Q: The target is a barstar family protein from Deinococcus, and the binder is a nanobody. Every structure and outcome we discuss is computed: an interface score from a structure prediction model, not a laboratory assay, decides whether an edit counts as better or worse. Residues are numbered sequentially along each chain as shown.
Target sequence: MRLDDLVTFTDTPDLMDRPDRVVVTIPKQVTTLAELYDFYGEVLGRERYFGRNSAAFVDCLTNPERHATSWQEIVVWHPSLPHMGKRAVRRYFGDLLFALRRVHEIRGRSPSFPLRIRVVFRAGTRQQLVRWSQSELRWLGIDH
Starting nanobody: EVQLVESGGGLVQAGGSLRLSCVASGITSRTNQLAWYRQPPGNERDWVATILGSKKLYADSVKGRFTVSRDNAKNTLYLQMNSLEPEDTATYYCWDAIFEIWGQGTLVTVSS

The predicted pose of the binder on its target:
């Protein structure tokens, strides 16, 4: 599994909304992982109390029954890394990789998985994310 | 050059209301995502509310008390704040996702 199969790094993202597709931008001034995860829960249309932690975030991304939204595709755009500090950014990226790998595996077995979630970062962030996340990439068996 | 200018902040007693405005100076394209953030004194900037297309999204701490809206004819984003609490004391900022810019902020002080 290659990193670029799970996450897109580009300077030319397609940011056009459509009736079935929405683009959500994460500003760099997001300061805590908990707030970021609360925001994700809101975007995905959570129906009930949503834990602001890694387990709740991963569950939300990997369980299509938790997606209460009319969109068929959600693009999460990061024009820069959130200013949460290295540890929180590393945890966020690790949680993303874990969840998106699970979604990729689920879609391989069930092509009717209804929501496509595409995570996109500006190209210049790739090197730093890879440098910070070496242990997560190794643990997950993700080539980069 | 595009700038965002917040206004409407001030001193208000707990339980009171304020309406914040964020006016774009210069021409902004039709931005699909506009947001309010706030920075309490001595703390980091926190998400408050977002307009995302036709959807309005709120942080748990403000749900039911705050309402975000926009007037595209006036290039203005609004935040109606009701049932204010001292914990709402902060500098409030608007943010435009297309231009990736912030306003300079407007201070809201809620006294007990």
């Amino acid at each position: 599994m290659r990193l670029d199969d799970l996450v897109t790094f580009t300077d030319t993202p397609d940011l056009m909304d459509r009736p079935d597709r929405v683009v959500v931008t994460i500003p760099k001034q997001v300061t805590t992982l908990a707030e970021l995860y609360d925001f994700y829960g809101e975007v995905l249309g959570r129906e009930r109390y949503f834990g602001r932690n890694s387990a709740a975030f991963v569950d939300c991304l990997t369980n299509p029954e938790r997606h209460a939204t009319s969109w068929q595709e959600i693009v999460v755009w990061h024009p820069s890394l959130p200013h949460m500090g290295k540890r929180a950014v590393r945890r966020y990226f690790g949680d993303l990789l874990f969840a998106l790998r699970r979604v990729h595996e689920i879609r391989g077995r069930s092509p009717s998985f209804p929501l496509r979630i595409r995570v996109v970062f500006r190209a210049g962030t790739r090197q730093q994310l890879v440098r910070w996340s070496q242990s997560e990439l190794r643990w997950l068996g993700i080539d980069h | 050059e595009v700038q965002l200018v917040e206004s409407g902040g001030g001193l208000v007693q707990a339980g009171g209301s304020l309406r914040l405005s964020c006016v774009a100076s210069g021409i902004t394209s039709r931005t699909n995502q506009l947001a309010w953030y706030r920075q309490p004194p001595g703390n980091e900037r926190d998400w408050v509310a977002t307009i995302l297309g036709s959807k309005k999204l709120y942080a748990d701490s403000v749900k039911g008390r705050f309402t975000v809206s926009r007037d595209n004819a006036k290039n203005t984003l609004y935040l109606q704040m009701n049932s204010l609490e001292p914990e709402d004391t902060a500098t409030y900022y608007c943010w435009d996702a297309i231009f990736e810019i912030w306003g300079q902020g407007t201070l809201v002080t809620v006294s007990s």
The first trial makes two edits in CDR2: proline in place of Leu52 and histidine in place of Tyr58. In the parent, here the starting design, Leu52 packs against the target's Val22 and Val24, while Tyr58 only grazes the target's Glu42. Does this pair make the nanobody a weaker binder of the target?

A: Yes, a weaker one is predicted. The model no longer settles on a reliable placement for the complex, so there are no new contacts to read. Proline is smaller than leucine and stiffens the backbone, which may spoil the fit against the two valines, but this trial alone can't separate the two edits. The parent stays as it was.

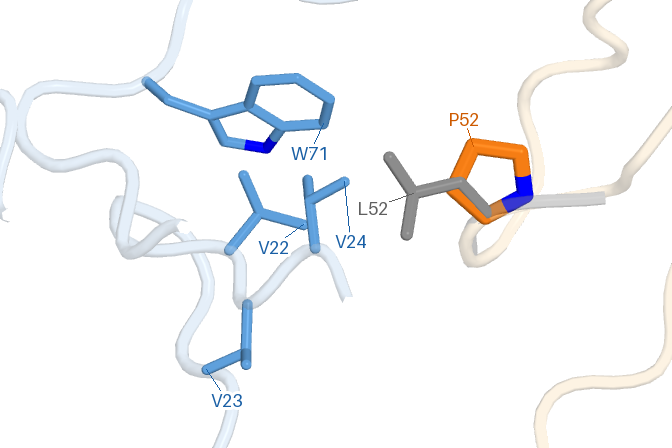
Close-up of proline in place of Leu52, laid onto the parent's pose, with the old side chain gray, the new one orange and the target's Val22, Val23, Val24 and Trp71 blue. Each close-up shows one of several predicted models, with close polar atoms joined by dashes; the text goes by what most predictions agree on, which may be fewer bonds.

Q: The next trial is a single edit in CDR1: threonine in place of Gln33. The glutamine's side chain hydrogen-bonds to the backbone of the target's Thr25 and also packs against that residue. Could I trouble you to assess whether this turns the parent into a better or a worse binder?

A: A worse binder, by prediction. Again no dependable pose emerges. Threonine is polar too, but it is shorter, so it probably can't reach Thr25 as glutamine does. The parent keeps Gln33.

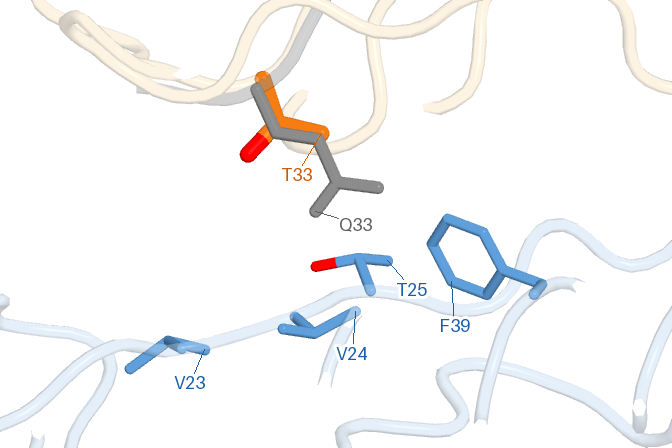
Close-up of threonine in place of Gln33, laid onto the parent's pose, with the target's Val23, Val24, Thr25 and Phe39.

Q: Now two neighbors in CDR2 change together: phenylalanine in place of Leu57 and aspartate in place of Tyr58. Leu57 lightly touches the target's Phe39, Glu42 and Val43, and Tyr58 lightly touches Glu42. I'm worried this pair might wreck binding. Should I be?

A: Yes, binding is predicted to worsen, and the model can't place the variant with confidence. One plausible problem is charge, since aspartate brings a negative group toward the target's Glu42, which is also negative. The larger phenylalanine could equally be at fault, and nothing here tells them apart. Neither edit is kept.

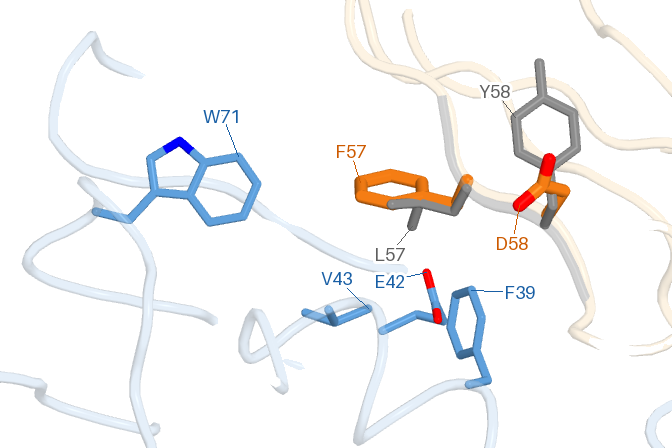
Close-up of phenylalanine in place of Leu57 and aspartate in place of Tyr58, laid onto the parent's pose, with the target's Phe39, Glu42, Val43 and Trp71.

Q: Back to position 52, this time alone: valine in place of Leu52, the CDR2 residue that packs against the target's Val22 and Val24. Would you expect this to help the nanobody engage the target?

A: No, it should hinder engagement. The pose becomes unreliable once more. Valine is just as greasy as leucine but smaller, so the likely loss is in how well it fills the space beside the target's valines. Leu52 stays.

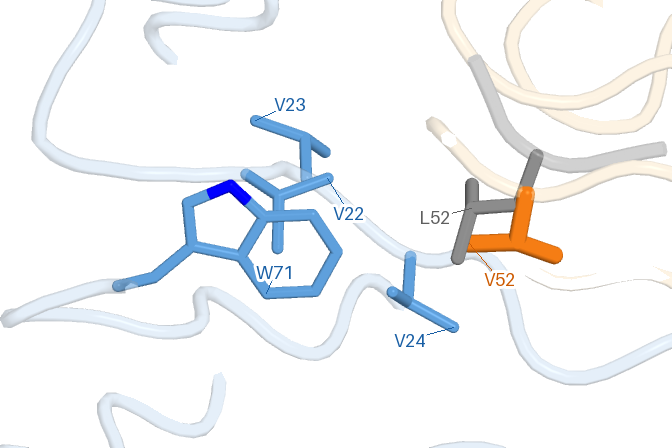
Close-up of valine in place of Leu52, with the target's Val22, Val23, Val24 and Trp71.

Q: Position 33 in CDR1 returns with a larger side chain: tyrosine in place of Gln33, which still bonds to the backbone of the target's Thr25 and packs on it. Would the tyrosine variant be preferred over the parent for engaging the target?

A: No, the parent is predicted to bind better. There is no trustworthy pose for the tyrosine. Its ring is much bulkier than glutamine's side chain and may not fit in the same space. Gln33 remains in the parent.

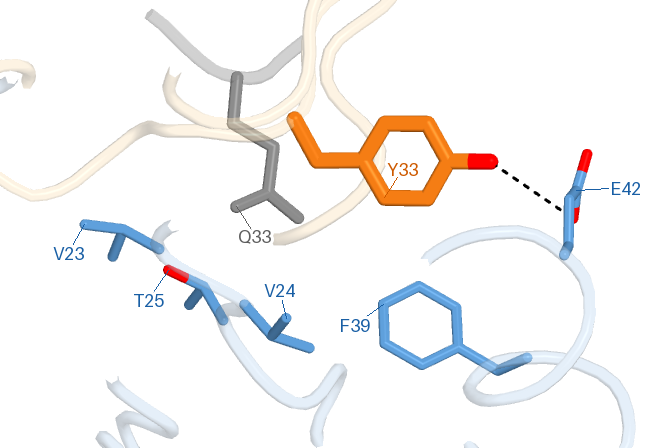
Close-up of tyrosine in place of Gln33, with the target's Val23, Val24, Thr25, Phe39 and Glu42.

Q: This trial trims two loops at once: threonine in place of Asn32 in CDR1 and alanine in place of Leu52 in CDR2. Asn32 hydrogen-bonds to the target's Asp17 and packs on it, and Leu52 covers the target's Val22 and Val24. Characterise the binding outcome.

A: Impaired binding is predicted, with no confident arrangement of the two chains. Alanine offers far less greasy surface than leucine, which probably costs something, but the change at Asn32 may contribute as well. The parent is still the starting design.

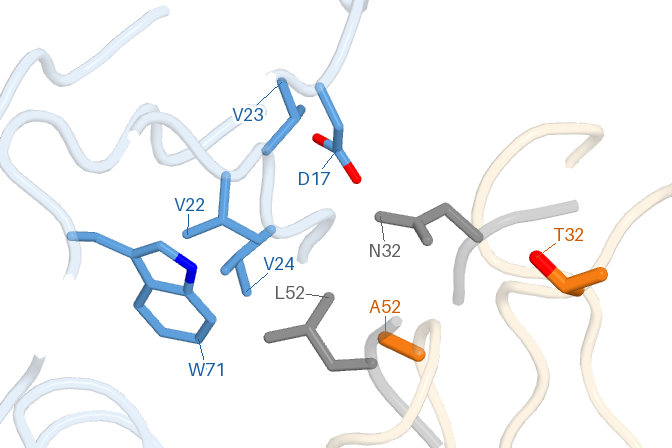
Close-up of alanine in place of Leu52 and threonine in place of Asn32, laid onto the parent's pose, with the target's Asp17, Val22, Val23, Val24 and Trp71.

Q: Histidine in place of Tyr58 now gets a trial of its own. The tyrosine, in CDR2, makes only slight contact with the target's Glu42. Does the edit make this a weaker binder?

A: No, binding is predicted to be about unchanged. Histidine grazes Glu42 just as lightly, so there was probably little at this position to lose. That also shifts suspicion for the first trial's poor result toward the proline. The tyrosine is kept, since the swap brings no gain.

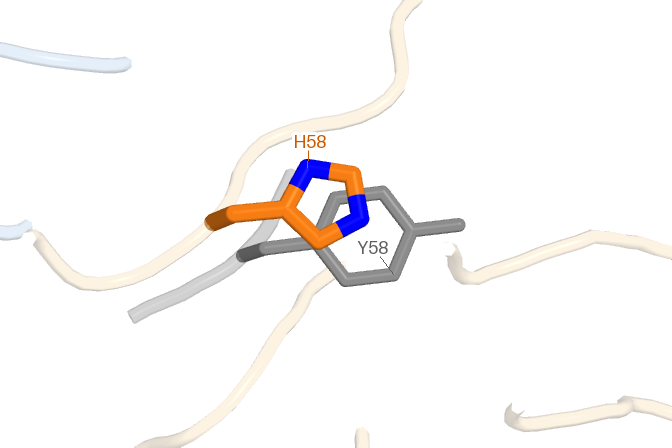
Close-up of histidine in place of Tyr58, with no target residue near enough to be drawn.

Q: Two edits come together in separate loops: asparagine in place of Thr31 in CDR1 and serine in place of Phe99 in CDR3. Neither old residue holds a steady contact with the target. Could I trouble you to assess whether they give a better or a worse binder?

A: A better binder, by prediction. The contacts don't explain why, because neither asparagine nor serine holds a steady contact with the target either. The benefit may be indirect, and it can't be assigned to one edit. Both are carried forward, so the parent now has Asn31 and Ser99.

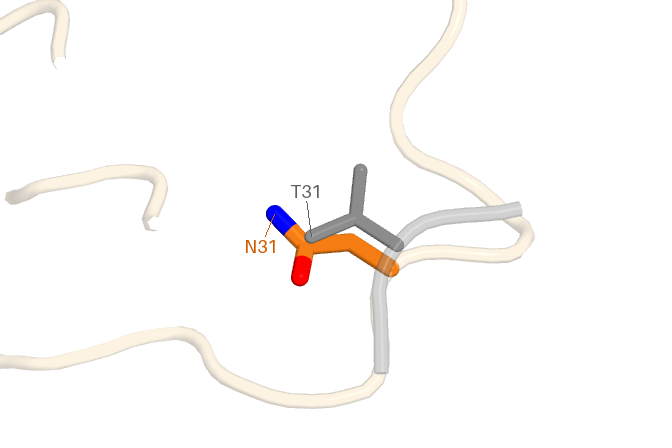
Close-up of asparagine in place of Thr31, with no target residue near enough to be drawn.

Q: On that new parent, the edit is arginine in place of Asn32 in CDR1. The asparagine hydrogen-bonds to the target's Asp17 and packs against it. I'm worried that giving this up might wreck binding. Should I be?

A: No, the edit should enhance it, and by a large margin. The whole pose shifts. The nanobody's Ser29 gains a hydrogen bond to Asp17, Tyr37 packs on the target's Gln29 and Trp47 on its Pro27, while Trp47, Asp60 and Lys63 move off the target's Glu42. Arg32 itself only brushes Asp17 in this model, but a positive charge beside a negative one is a likely part of the gain. Arg32 joins the parent.

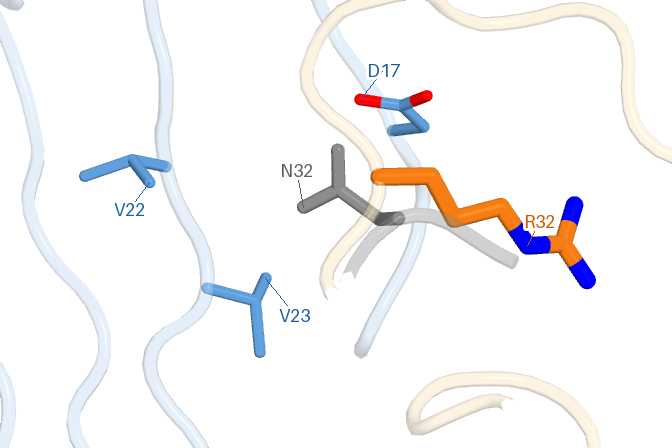
Close-up of arginine in place of Asn32, with the target's Asp17, Val22 and Val23.

Q: Two CDR2 edits follow: valine in place of Leu57 and phenylalanine in place of Ala59. In the shifted pose, Leu57 packs on the target's Asp38, Phe39 and Glu42, and Ala59 just touches its Glu35. Would you expect the pair to help the nanobody engage the target?

A: No, it should hinder engagement severely. Val57 keeps Phe39 and Glu42 but loses Asp38, and Phe59, for all its size, only skims Thr31 and Glu35. Elsewhere, Lys55 gains a hydrogen bond to the backbone of the target's Gly45, yet Leu52 loses its packing on Val24 and Trp71. A bulky ring at position 59 may be disturbing the loop, though the valine could share the blame. Both edits are dropped.

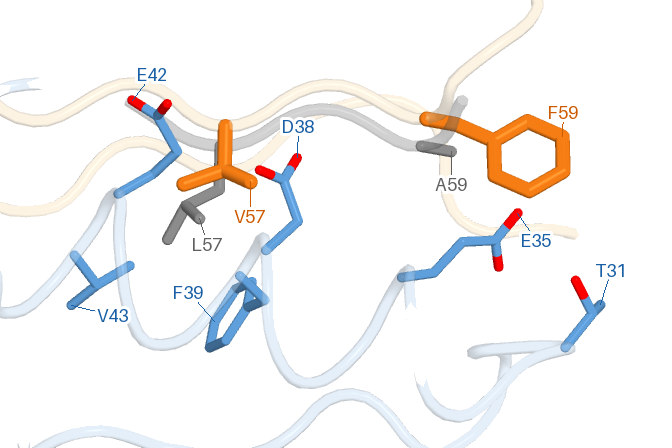
Close-up of valine in place of Leu57 and phenylalanine in place of Ala59, with the target's Thr31, Glu35, Asp38, Phe39, Glu42 and Val43.

Q: Next, isoleucine goes in place of both Leu52 and Leu57 in CDR2. Leu52 packs on the target's Val22, Val24 and Trp71, and Leu57 on its Asp38, Phe39 and Glu42. Would this variant be preferred over the parent?

A: Yes, it is predicted to bind better. Ile57 keeps all three of its neighbors, while Ile52 is left packing on Val24 alone, so a contact count wouldn't forecast the gain. Isoleucine matches leucine in size and greasiness but branches closer to the backbone, which may suit this loop. The two edits arrive together, so neither can claim the credit. Both enter the parent.

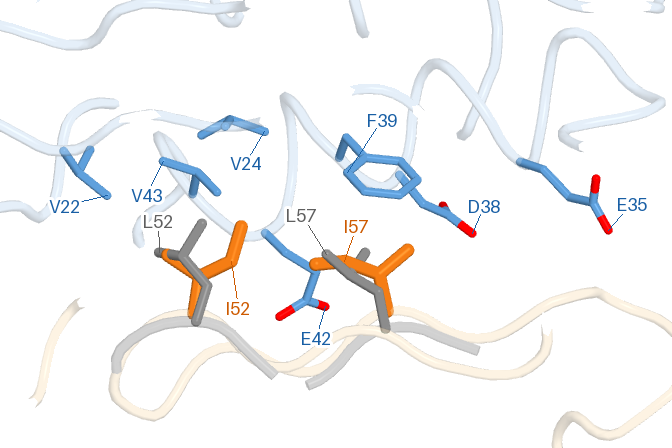
Close-up of isoleucine in place of Leu57 and Leu52, with the target's Val22, Val24, Glu35, Asp38, Phe39, Glu42 and Val43.

Q: This trial pairs threonine in place of Ser29 in CDR1 with methionine in place of Ile52 in CDR2. Ser29 now just touches the target's Asp17, and Ile52 packs on its Val24. Characterise the binding outcome.

A: Strongly impaired binding is predicted, and the model loses its confident pose. Methionine is greasy but long and flexible, so it may pack less firmly than isoleucine. The threonine can't be ruled out as a cause. The parent is unchanged.

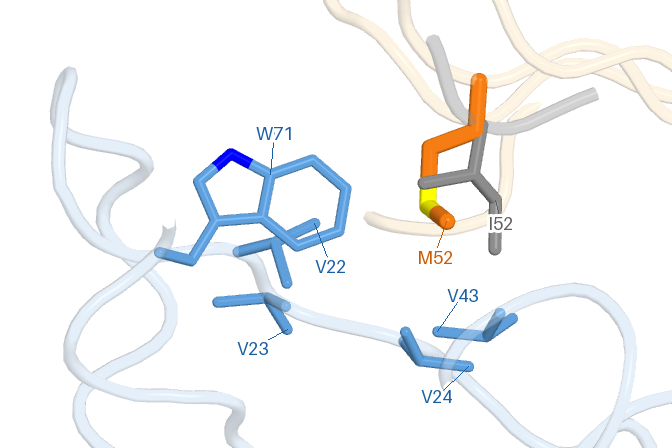
Close-up of methionine in place of Ile52, with the target's Val22, Val23, Val24, Val43 and Trp71.

Q: Ser29 is edited again, to tyrosine, along with arginine in place of Lys55 in CDR2. Ser29 touches the target's Asp17 slightly, and Lys55 packs on its Glu42. Does this make a weaker binder?

A: Yes, a much weaker one is predicted, even though both new residues find partners. Tyr29 packs on the target's Met16 and Asp17, and the side chain of Arg55 hydrogen-bonds to the backbone of its Ala68. In exchange, Lys55's packing on Glu42 is gone, and in CDR3 Trp95 lets go of Thr25 and Ile98 of Asp17. The bulk of the tyrosine may be pushing neighbors aside, but the edits aren't separated. Neither is kept.

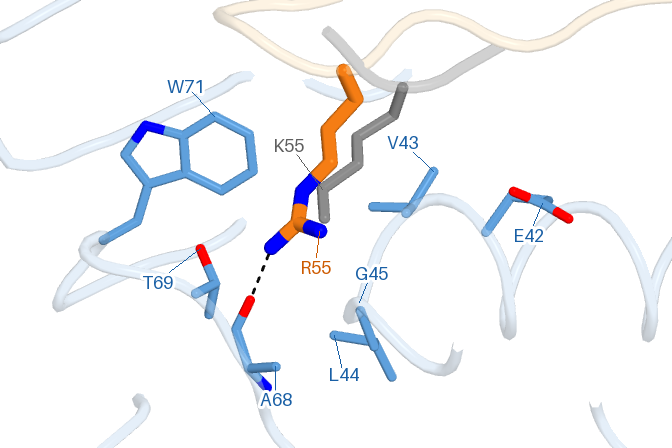
Close-up of arginine in place of Lys55, with the target's Glu42, Val43, Leu44, Gly45, Ala68, Thr69 and Trp71.

Q: Now lysine in place of Ser29, alone. The serine, in CDR1, still makes only light contact with the target's Asp17. Could I trouble you to assess whether this gives a better or a worse binder?

A: Neither; it is predicted to stay comparable. Lys29 does pack on Asp17, but Arg32 already supplies a positive charge there, so a second one may add little. Ser29 stays in the parent.

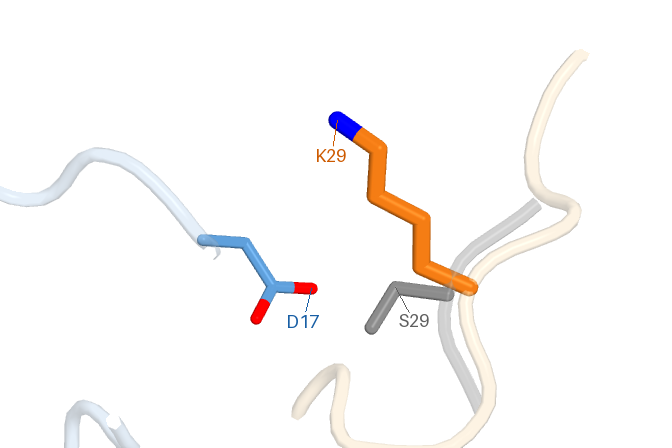
Close-up of lysine in place of Ser29, with the target's Asp17.

Q: Two edits again: glycine in place of Arg32 in CDR1 and valine in place of Ile57 in CDR2. In the current parent Arg32 forms a salt bridge with the target's Asp17, and Ile57 packs on its Asp38, Phe39 and Glu42. I'm worried this might wreck binding. Should I be?

A: Yes, binding is predicted to worsen greatly. Gly32 barely meets Asp17, and Ile98 in CDR3 loses its packing there too. Val57 keeps all its contacts, so the missing salt bridge is the likelier cause, though the valine isn't cleared. The parent holds on to Arg32 and Ile57.

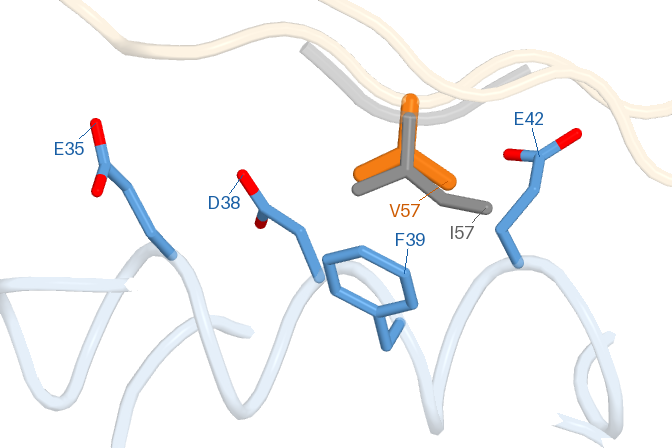
Close-up of valine in place of Ile57, with the target's Glu35, Asp38, Phe39 and Glu42.

Q: One more at position 29: glycine in place of Ser29, the CDR1 residue lightly touching the target's Asp17. Would you expect it to help the nanobody engage the target?

A: No, it should hinder engagement badly. Gly29 touches Asp17 as lightly as serine did, and the backbone of Asn31 even gains a hydrogen bond to Asp17. But Trp47, in the framework, loses its packing on the target's Pro27, Val30 and Phe39. Glycine makes a loop more flexible, which may let the pose drift. The edit is discarded.

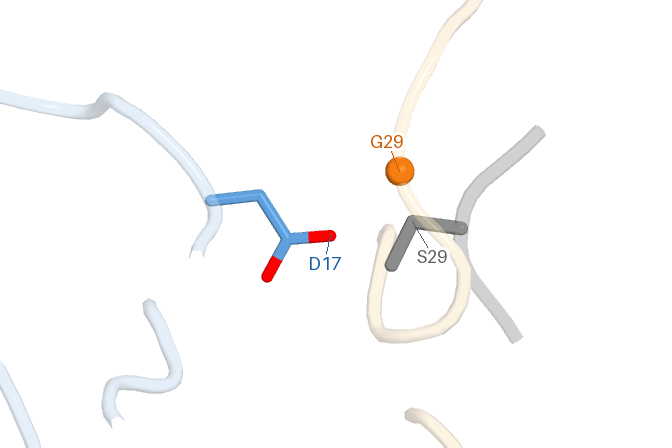
Close-up of glycine in place of Ser29, with the target's Asp17.

Q: So which design stands at the end?

A: The parent from the double isoleucine trial. It carries Asn31, Arg32, Ile52, Ile57 and Ser99, and is predicted to be far better than the starting design.
Final nanobody: EVQLVESGGGLVQAGGSLRLSCVASGITSRNRQLAWYRQPPGNERDWVATIIGSKKIYADSVKGRFTVSRDNAKNTLYLQMNSLEPEDTATYYCWDAISEIWGQGTLVTVSS

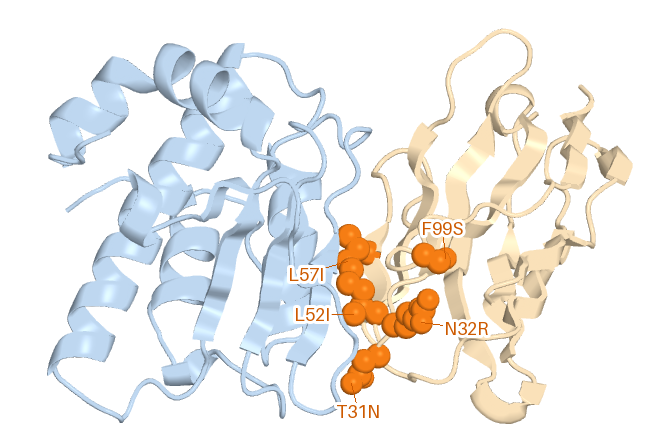
The whole final complex, target pale blue and nanobody pale orange, with the side chains that differ from the start as orange spheres.

Q: What does this target want from a binder?

A: The predictions favor a positive charge at position 32, facing the target's Asp17; arginine there gave a large gain on its own. They favor glutamine at 33, whose side chain bonds to the backbone of Thr25, since both a shorter and a bulkier replacement did worse. Position 52 needs a greasy side chain of leucine's size near Val24: valine alone fell short, and proline, alanine and methionine fared badly in pairs. Position 57 suits leucine or isoleucine against Phe39 and the edges of Asp38 and Glu42, while valine there appeared only in losing pairs.

Around these, the framework's Trp47 covers Pro27, Val30, Glu35 and Phe39, and Trp95 in CDR3 packs on Thr25. Asp60 and Lys63 form salt bridges with the target's Arg52 and Asp38. None of these four was edited, so their value is inferred from contacts alone.

As for what to avoid, glycine at 29 is predicted to be costly, while serine and lysine do equally well. Position 58 accepts tyrosine or histidine, but extra negative charge near Glu35, Asp38 and Glu42 looks risky, though the one aspartate tried there came with another edit. Bulk at 59 and arginine at 55 are doubtful for the same reason. And a new contact isn't a gain by itself: several losing variants made them while loosening others.